The target was UPF0179 protein Mlab_1307 from the archaeon Methanocorpusculum labreanum. Its site was a surface of strands, loops and helical segments, where aromatic and aliphatic side chains lay among charged ones. The binder was a nanobody (VHH) of 116 residues, numbered here sequentially along the chain. All structures and binding outcomes below were computed, and none was measured.

Target sequence: MDKEETIVTIVGSVLAHEGAEFVYAGKAAECESCKVAKVCHNAKLREGKRYRVVSVRKTKHDCAVHEGGAKAVEVAETIITAVIPTSQATRRTRITYTPVCDDVFCKGYAFCHPDGLTEKGRYVVLEVLGPYSECPKGTKNLKLVEMRPVPT

Starting nanobody: QLQLVESGGGLVQAGGSMRLSCAASGSVAGYYFGWHRQAPGKQRELVAAIASGGTGYDDSVKGRFTISRDNTKNTVYLQMNSLKVEDTAVYYCARRGSSYGGLDYWGQGTQVTVSS

Predicted structure:
Amino acid sequence: MDKEETIVTIVGSVLAHEGAEFVYAGKAAECESCKVAKVCHNAKLREGKRYRVVSVRKTKHDCAVHEGGAKAVEVAETIITAVIPTSQATRRTRITYTPVCDDVFCKGYAFCHPDGLTEKGRYVVLEVLGPYSECPKGTKNLKLVEMRPVPT
Amino acid sequence: QLQLVESGGGLVQAGGSMRLSCAASGSVAGYYFGWHRQAPGKQRELVAAIASGGTGYDDSVKGRFTISRDNTKNTVYLQMNSLKVEDTAVYYCARRGSSYGGLDYWGQGTQVTVSS
């Protein structure tokens, strides 16, 4: 129901369709002389975070980095699937995400430490997907949720 | 589509050292990467992993292997020291699944052979 906060940026034409996802990797050297660099590398984008194209604008740009040129798009941070304690797993609540464990070697690491997560970041729980019982350390009272960062 | 290419394998004497490289066609920053190995007749096993929160190792290689990355070169490394004949395997670099899709990306592997 709430309108998703979006960021205007420029992506290569291959990614310029709704639902496309990418990780923002920062500037290339060719971007230093580019007339649209401030739009392409919008100050709200963060290196290493995953974004999803929400809408595509018709404007095309030539780009030294992307063959076939580039298009302006609106993007939002991707919905994150994560494991959180049941006590925090309530739709439409805001949480500060703290991973439930630090075991990098764990099979479930990606759910406890999803890509695009900011340490101590704040998120809104969008959906509760169900109990998570696959923790190798036997930690209980965990839920798998979908959440989105709170805009800053 | 992300591509991973391993290099640096070969023949090495037991007790020796070797560094494997995994060149990625895209960013490595912030992603979960693992080095896996598969010896003949055995299942592929994870030996080292790196994520934004740190590194992890299988007990059989802890203290001898070090995983690292260079984000400016989009490359993940495996430094292997004090190599044993038991470390002989094909070594694979993988980027493991993320929160939204669980997509894994694998390289084609590089052979490491440790002779006595």
């Amino acid at each position: 129901m709430d309108k998703e906060e979006t960021i205007v940026t420029i992506v290569g034409s291959v990614l310029a369709h709704e639902g496309a996802e990418f990780v923002y990797a920062g500037k290339a050297a060719e971007c230093e002389s580019c007339k649209v660099a401030k739009v392409c590398h919008n100050a709200k984008l963060r290196e290493g975070k995953r974004y999803r194209v929400v809408s595509v604008r018709k404007t095309k740009h030539d780009c030294a980095v992307h063959e076939g040129g580039a298009k302006a798009v609106e993007v939002a941070e991707t919905i994150i699937t994560a494991v959180i304690p049941t006590s925090q797993a309530t739709r439409r609540t805001r949480i500060t995400y703290t991973p439930v464990c630090d075991d990098v070697f764990c099979k479930g690491y990606a759910f406890c430490h999803p890509d695009g997560l900011t340490e101590k970041g704040r998120y809104v729980v969008l959906e509760v997907l169900g109990p998570y019982s696959e923790c190798p350390k036997g930690t209980k009272n965990l839920k798998l949720v979908e959440m989105r960062p709170v805009p800053t | 589509q992300l591509q991973l290419v391993e290099s640096g394998g070969g023949l090495v004497q037991a007790g020796g050292s070797m560094r494997l490289s995994c060149a990625a066609s895209g960013s490595v920053a912030g992603y979960y990467f693992g080095w896996h190995r598969q010896a003949p007749g055995k299942q592929r096993e994870l030996v080292a992993a790196i994520a934004s929160g740190g590194t992890g190792y299988d007990d059989s290689v802890k203290g001898r292997f070090t995983i690292s990355r260079d984000n400016t070169k989009n490359t993940v490394y495996l430094q292997m020291n004090s190599l044993k004949v038991e470390d002989t395997a094909v070594y694979y670099c993988a980027r493991r699944g993320s929160s939204y899709g669980g997509l894994d990306y694998w390289g084609q592997g590089t052979q490491v052979t440790v002779s006595s």

The first mutant changed the binder's Ser52 to Asn in CDR2 and Ser99 to Gly in CDR3. Neither serine had assignable contacts, because the starting design could not be placed reliably on the target. The pair was predicted to be affinity-neutral, leaving binding just as poor. The mutant had no dependable placement either, and the start remained the running best.

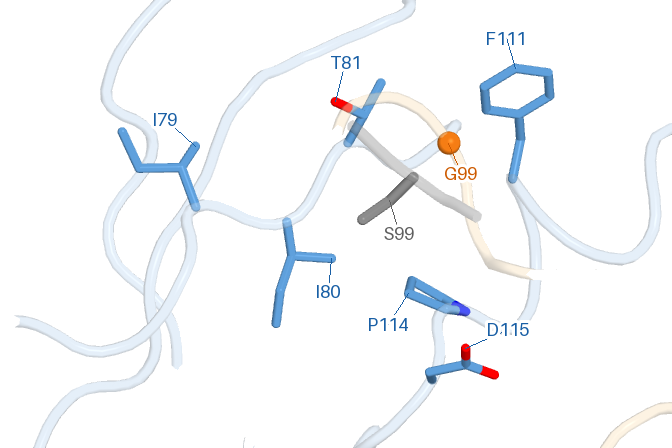
Ser99 to Gly, with the old side chain in gray, the new residue in orange, and target residues including Thr81, Phe111 and Asp115 in blue. Each close-up shows one of several predicted models, with close polar atoms joined by dashes; only those that persist from model to model count as bonds in the text.

The second mutant combined Ser99 to Gly with Tyr100 to Leu, at neighboring CDR3 positions with no known partners. All told, it was expected to bind as poorly as the start. A more flexible backbone and a smaller hydrophobic side chain still gave no clear binding mode, and both were dropped.

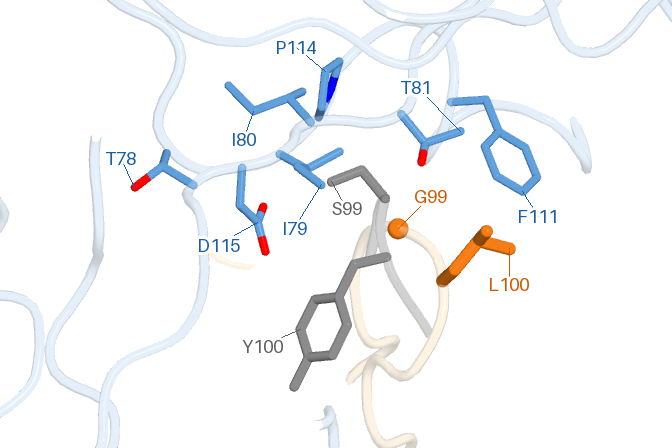
Ser99 to Gly and Tyr100 to Leu, near target Ile79, Thr81, Phe111 and Pro114.

Next came Tyr100 to Leu alone, again with no trustworthy contacts for the tyrosine. In predicted binding, this mutant only matched the running best. Its position on the target stayed unresolved, so there was no chemistry to interpret, and the start was retained.

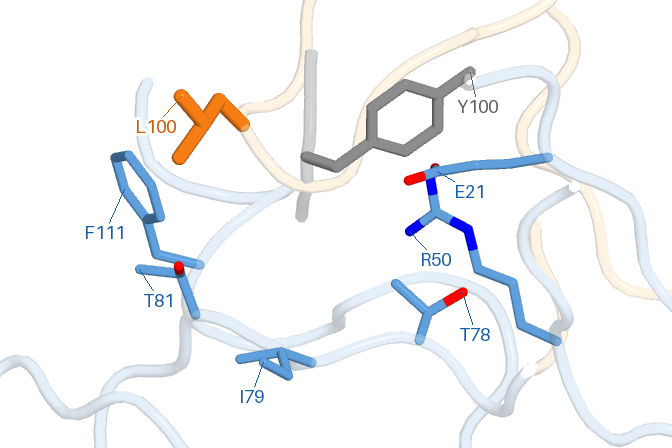
Tyr100 to Leu, with target Glu21, Arg50, Thr81 and Phe111 among the surrounding residues.

The fourth mutant paired Gly30 to Tyr in CDR1 with Ser99 to Gly. Neither original residue had a defined partner. For the modelled complex, this was a strongly affinity-enhancing change. The nanobody now had a credible placement, with Tyr30 lying against target Val23, Ala25, Glu47 and Gly48 and hydrogen bonding to Glu47. Gly99 only grazed target Ala110 and Phe111.

Tyrosine offers a broad ring that can cover small residues and a hydroxyl that can bond to a polar neighbor, so it probably supplied an anchor that glycine could not. Gly99 had not rescued the earlier mutants, although a contribution here could not be excluded. Both replacements were carried forward in the new running best.

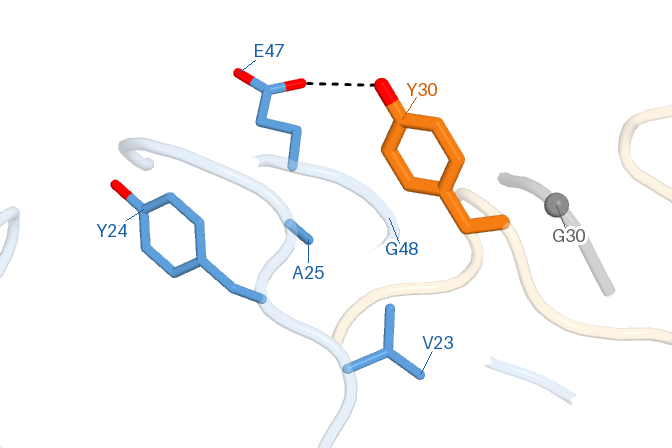
Gly30 to Tyr, beside target Val23, Tyr24, Ala25, Glu47 and Gly48.

On that background, the next mutant changed Tyr32 to Ile in CDR1 and Asp58 to Phe in CDR2. Tyr32 had rested against target Val104 and Tyr109 and hydrogen bonded to the Val104 backbone, while Asp58 had touched target Phe105. The running best was predicted to remain the better binder, and the pair was discarded.

Ile32 contacted target Tyr109 and Ala110 but no longer Val104, and Phe58 stayed on Phe105. Binder Ala29, Tyr31 and Ala49 gained packing, but Ser98 lost its bond to the target Asp115 backbone and Tyr100 left target Phe111. Isoleucine has no side-chain hydrogen bond donor, which may explain part of the loss, though the two replacements were never separated.

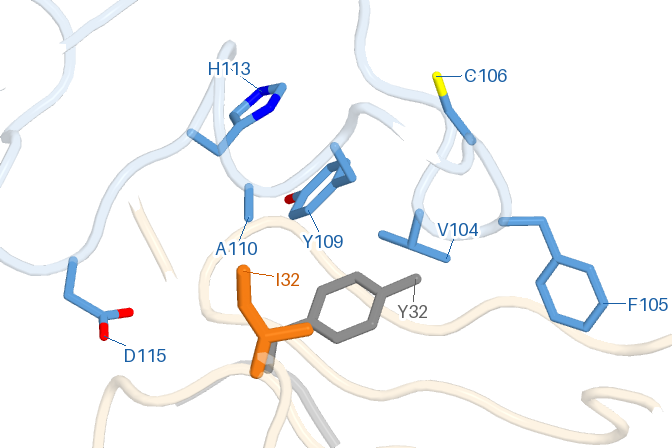
Tyr32 to Ile, with target Val104, Phe105, Tyr109 and Ala110 nearby.

Ser52 to Asn was then combined with Ser98 to Thr in CDR3. Ser52 had made no lasting contact. Ser98 had packed against target Pro114 and Asp115 and hydrogen bonded to Arg50 and the Asp115 backbone. Overall, this mutant was computed to bind more weakly, and it was not kept.

Thr98 preserved the packing and the Arg50 bond but lost the backbone bond, and Asn52 merely brushed target Tyr109. Binder Tyr31 gained contact with target Asp115, and binder Arg96 bonded to the target Lys107 backbone. Threonine's extra methyl group may have disturbed a close polar fit, but this pair alone could not establish that.

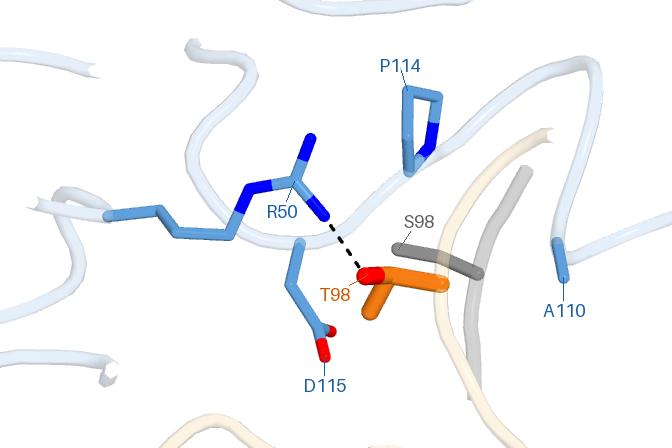
Ser98 to Thr, among target Arg50, Ala110, Pro114 and Asp115.

The seventh mutant joined Ser98 to Thr with Tyr100 to Leu. The serine had engaged target Arg50, Pro114 and Asp115, and the tyrosine had lain across target Thr81, Phe111 and Leu144. In the modelled complex the combination reduced affinity, so the running best stood.

Thr98 only skimmed target Glu21 and Asp115, while Leu100 met Thr81, Ala110 and Phe111. Binder Arg96 gained a salt bridge to target Asp115 and a bond to the His113 backbone, but binder Tyr32 and Asp58 lost their packing on target Val104 and Phe105, respectively. The interface appeared to have shifted, with the new interactions failing to repay those lost.

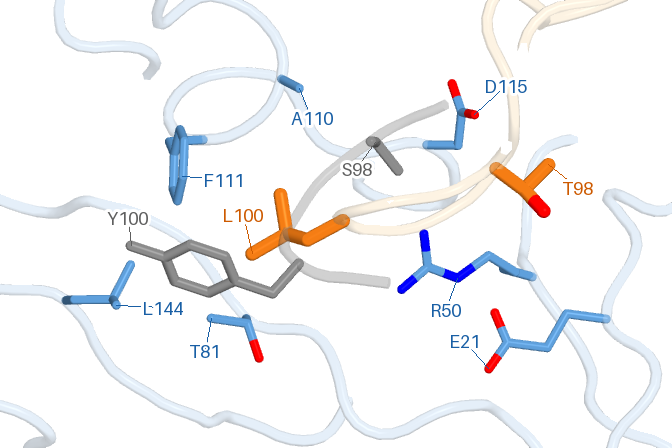
Ser98 to Thr and Tyr100 to Leu, with target Arg50, Thr81, Phe111, Asp115 and Leu144.

Another CDR3 mutant changed Tyr100 to Ile and Gly101 to Tyr. Tyr100 had covered target Thr81, Phe111 and Leu144, whereas Gly101 had no regular partner. The mutant roughly matched the running best in predicted binding and was not adopted. Ile100 kept only Leu144, Tyr101 made marginal contact with target Glu146, and binder Ser98 lost its packing on target Asp115. This suggested that the ring at position 100 was dispensable, unless the new tyrosine compensated for it.

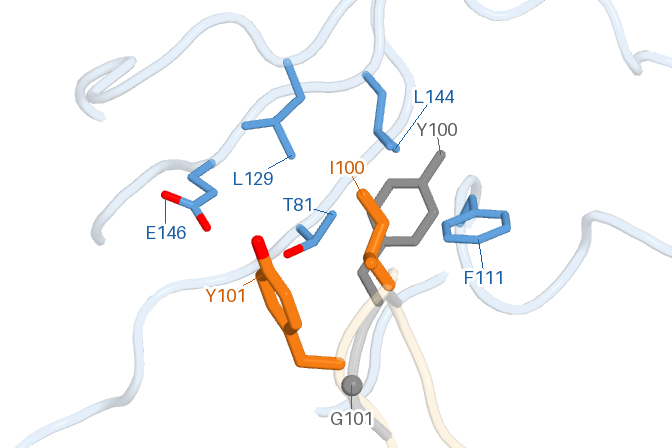
Tyr100 to Ile and Gly101 to Tyr, near target Thr81, Phe111, Leu144 and Glu146.

Ser52 to Asn was then tested alone, at a position that had not consistently reached the target. On balance, the mutant was expected to bind about as well as the running best, which stayed unchanged. Asn52 found no stable partner either. Binder Tyr31 and Arg96 gained contacts with target Asp115 and Lys107, while Ser98 lost its backbone bond and Tyr100 left target Phe111. Those shifts may simply have offset one another.

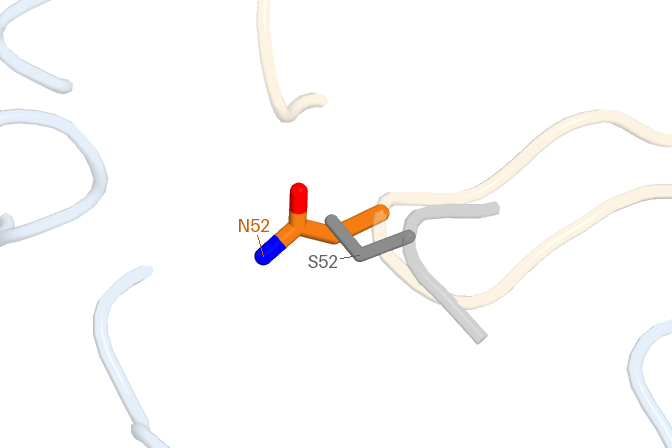
Ser52 to Asn, with no target residue near enough to be shown.

The tenth mutant carried only Ser98 to Thr, replacing the serine that had contacted target Arg50, Pro114 and Asp115. This replacement was predicted to lower affinity and was set aside. Thr98 bonded to both the side chain and backbone of Asp115 and touched target Ala110, but gave up Arg50 and Pro114. Binder Tyr31 also lost its bond to the target Val23 backbone, and Tyr100 traded target Phe111 for Glu21.

Every mutant containing Thr98 had now fared worse, each with different contacts. The likeliest inference was that a branched side chain could not reproduce serine's whole arrangement, even when it preserved individual bonds.

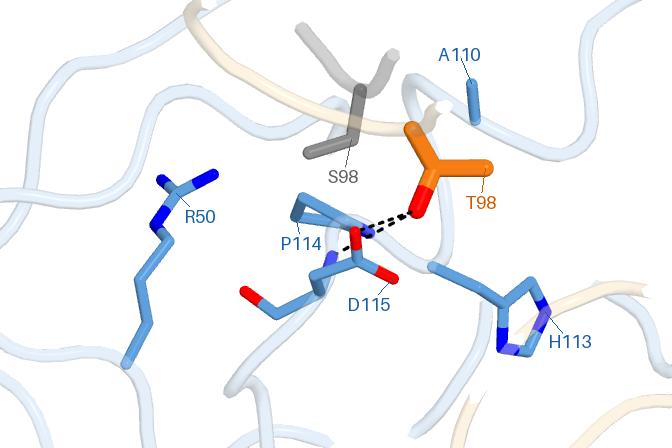
Ser98 to Thr, beside target Arg50, Ala110, His113, Pro114 and Asp115.

Next was Tyr30 to Asn in CDR1. The tyrosine had covered target Val23, Ala25, Glu47 and Gly48 and bonded to Glu47. The running best was computed to be the better binder by a wide margin, so Tyr30 stayed. With Asn30, the nanobody could no longer be placed reliably. Asparagine can form hydrogen bonds but lacks tyrosine's reach and ring surface, so this single replacement supported the idea of Tyr30 as an anchor.

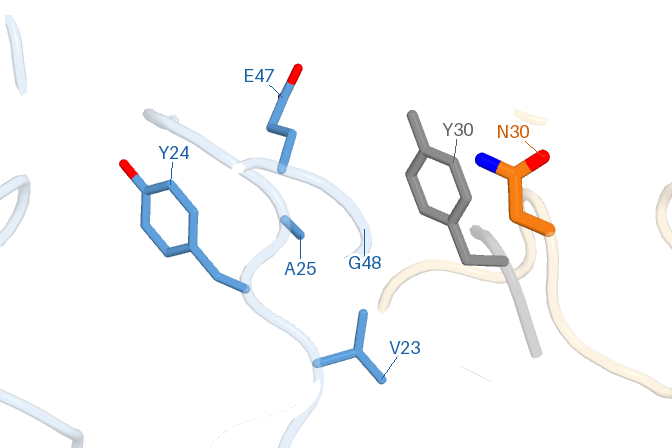
Tyr30 to Asn, beside target Val23, Tyr24, Ala25, Glu47 and Gly48.

The twelfth mutant combined Ser52 to Asn with Tyr100 to Leu. Ser52 had lacked a steady partner, and Tyr100 had touched target Thr81, Phe111 and Leu144. All told, it was predicted to bind slightly more strongly, and both replacements entered the running best.

Leu100 packed against Phe111 and Leu144, while Asn52 still made no lasting contact. Since Asn52 alone had been neutral, leucine's fit against these hydrophobic residues was a plausible source of the gain, although the pairing may have mattered. Leu100 had brought no benefit before Tyr30 was present or alongside Thr98, so any advantage seemed to depend on the rest of the interface.

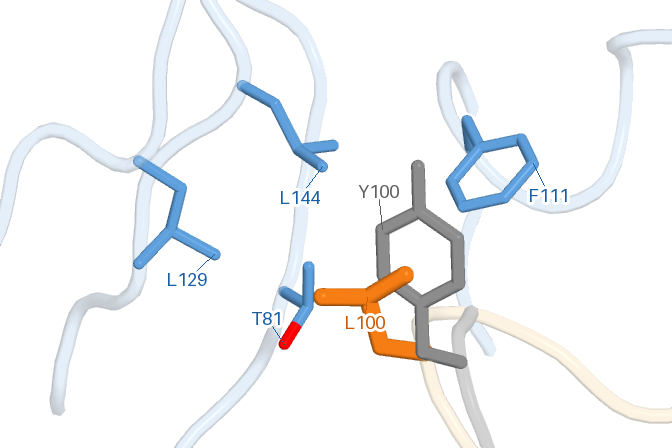
Tyr100 to Leu, with target Thr81, Phe111, Leu129 and Leu144.

From there, Gly53 to Ser in CDR2 was paired with Leu100 to Ile. Gly53 had lightly touched target Tyr109, and Leu100 had sat against target Phe111 and Leu144. For the modelled complex this was an affinity-reducing change, and neither replacement was kept.

Ser53 gained a hydrogen bond to Tyr109, but Ile100 contacted only target Thr81. Binder Asp58 left target Phe105, and Ser98 lost its bond to the target Asp115 backbone. Isoleucine branches closer to the backbone than leucine and may have fitted less well. However, it had been tolerated next to Tyr101, so Ser53 could also have been responsible.

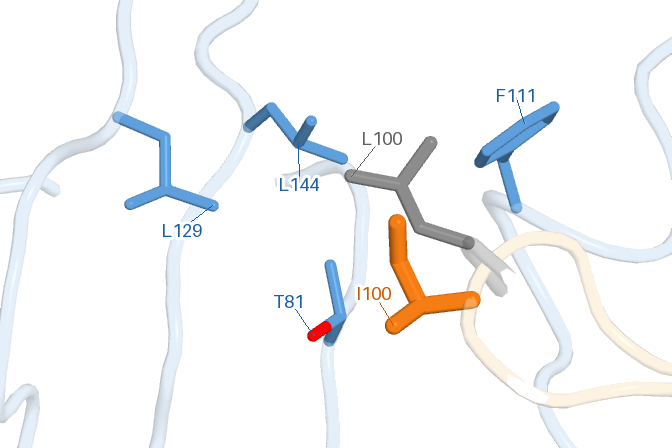
Leu100 to Ile, with target Thr81, Phe111, Leu129 and Leu144.

The next mutant changed Gly101 to Asn in CDR3, where the glycine had no persistent contact. It was predicted to outperform the running best slightly, and the replacement was kept. Asn101 made no persistent contact either, so the contacts did not explain the gain.

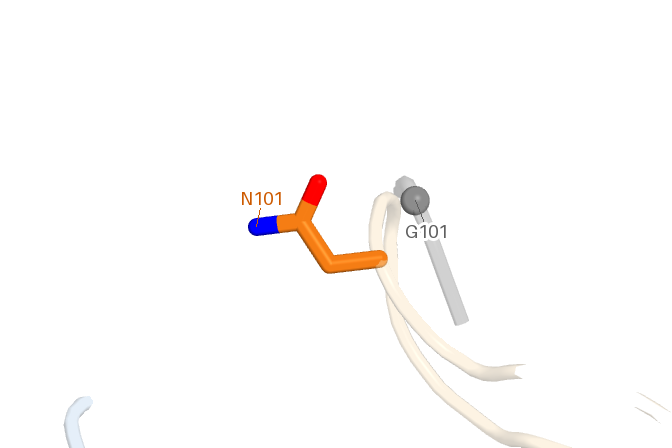
Gly101 to Asn, with no target residue close enough to appear.

That mutant was the best design overall, carrying Gly30 to Tyr, Ser52 to Asn, Ser99 to Gly, Tyr100 to Leu and Gly101 to Asn. Its predicted binding was far better than that of the start, though confidence in the modelled interface was only moderate.

Final nanobody: QLQLVESGGGLVQAGGSMRLSCAASGSVAYYYFGWHRQAPGKQRELVAAIANGGTGYDDSVKGRFTISRDNTKNTVYLQMNSLKVEDTAVYYCARRGSGLNGLDYWGQGTQVTVSS

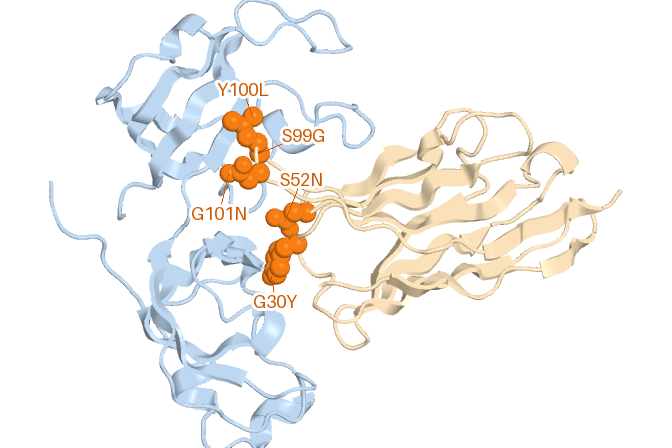
The whole final complex, with the target in pale blue, the binder in pale orange and the side chains that differ from the start as orange spheres.

Against this target, the predictions most clearly favored a tyrosine at binder position 30, covering target Val23, Ala25 and Gly48 and bonding to Glu47. They also favored a small, unbranched serine at 98, bonding to target Arg50 and Asp115 beside Pro114. Binder Tyr31 and Tyr32 added packing and bonds to the target backbone at Val23 and Val104, respectively. Binder Ala51 met target Val104 and Tyr109, while Asp58 and framework Leu46 met target Phe105. Leucine at 100, introduced with Asn52, and asparagine at 101 were mild preferences, and none of these was among the final model's main contacts.

The predictions disfavored asparagine at 30, threonine at 98, and the pairings of Ile32 with Phe58 and Ser53 with Ile100. Several of those mutants gained new contacts and still lost predicted affinity, so the favored approach was to preserve the CDR1 tyrosines and Ser98 and judge each replacement by its effect on the whole interface.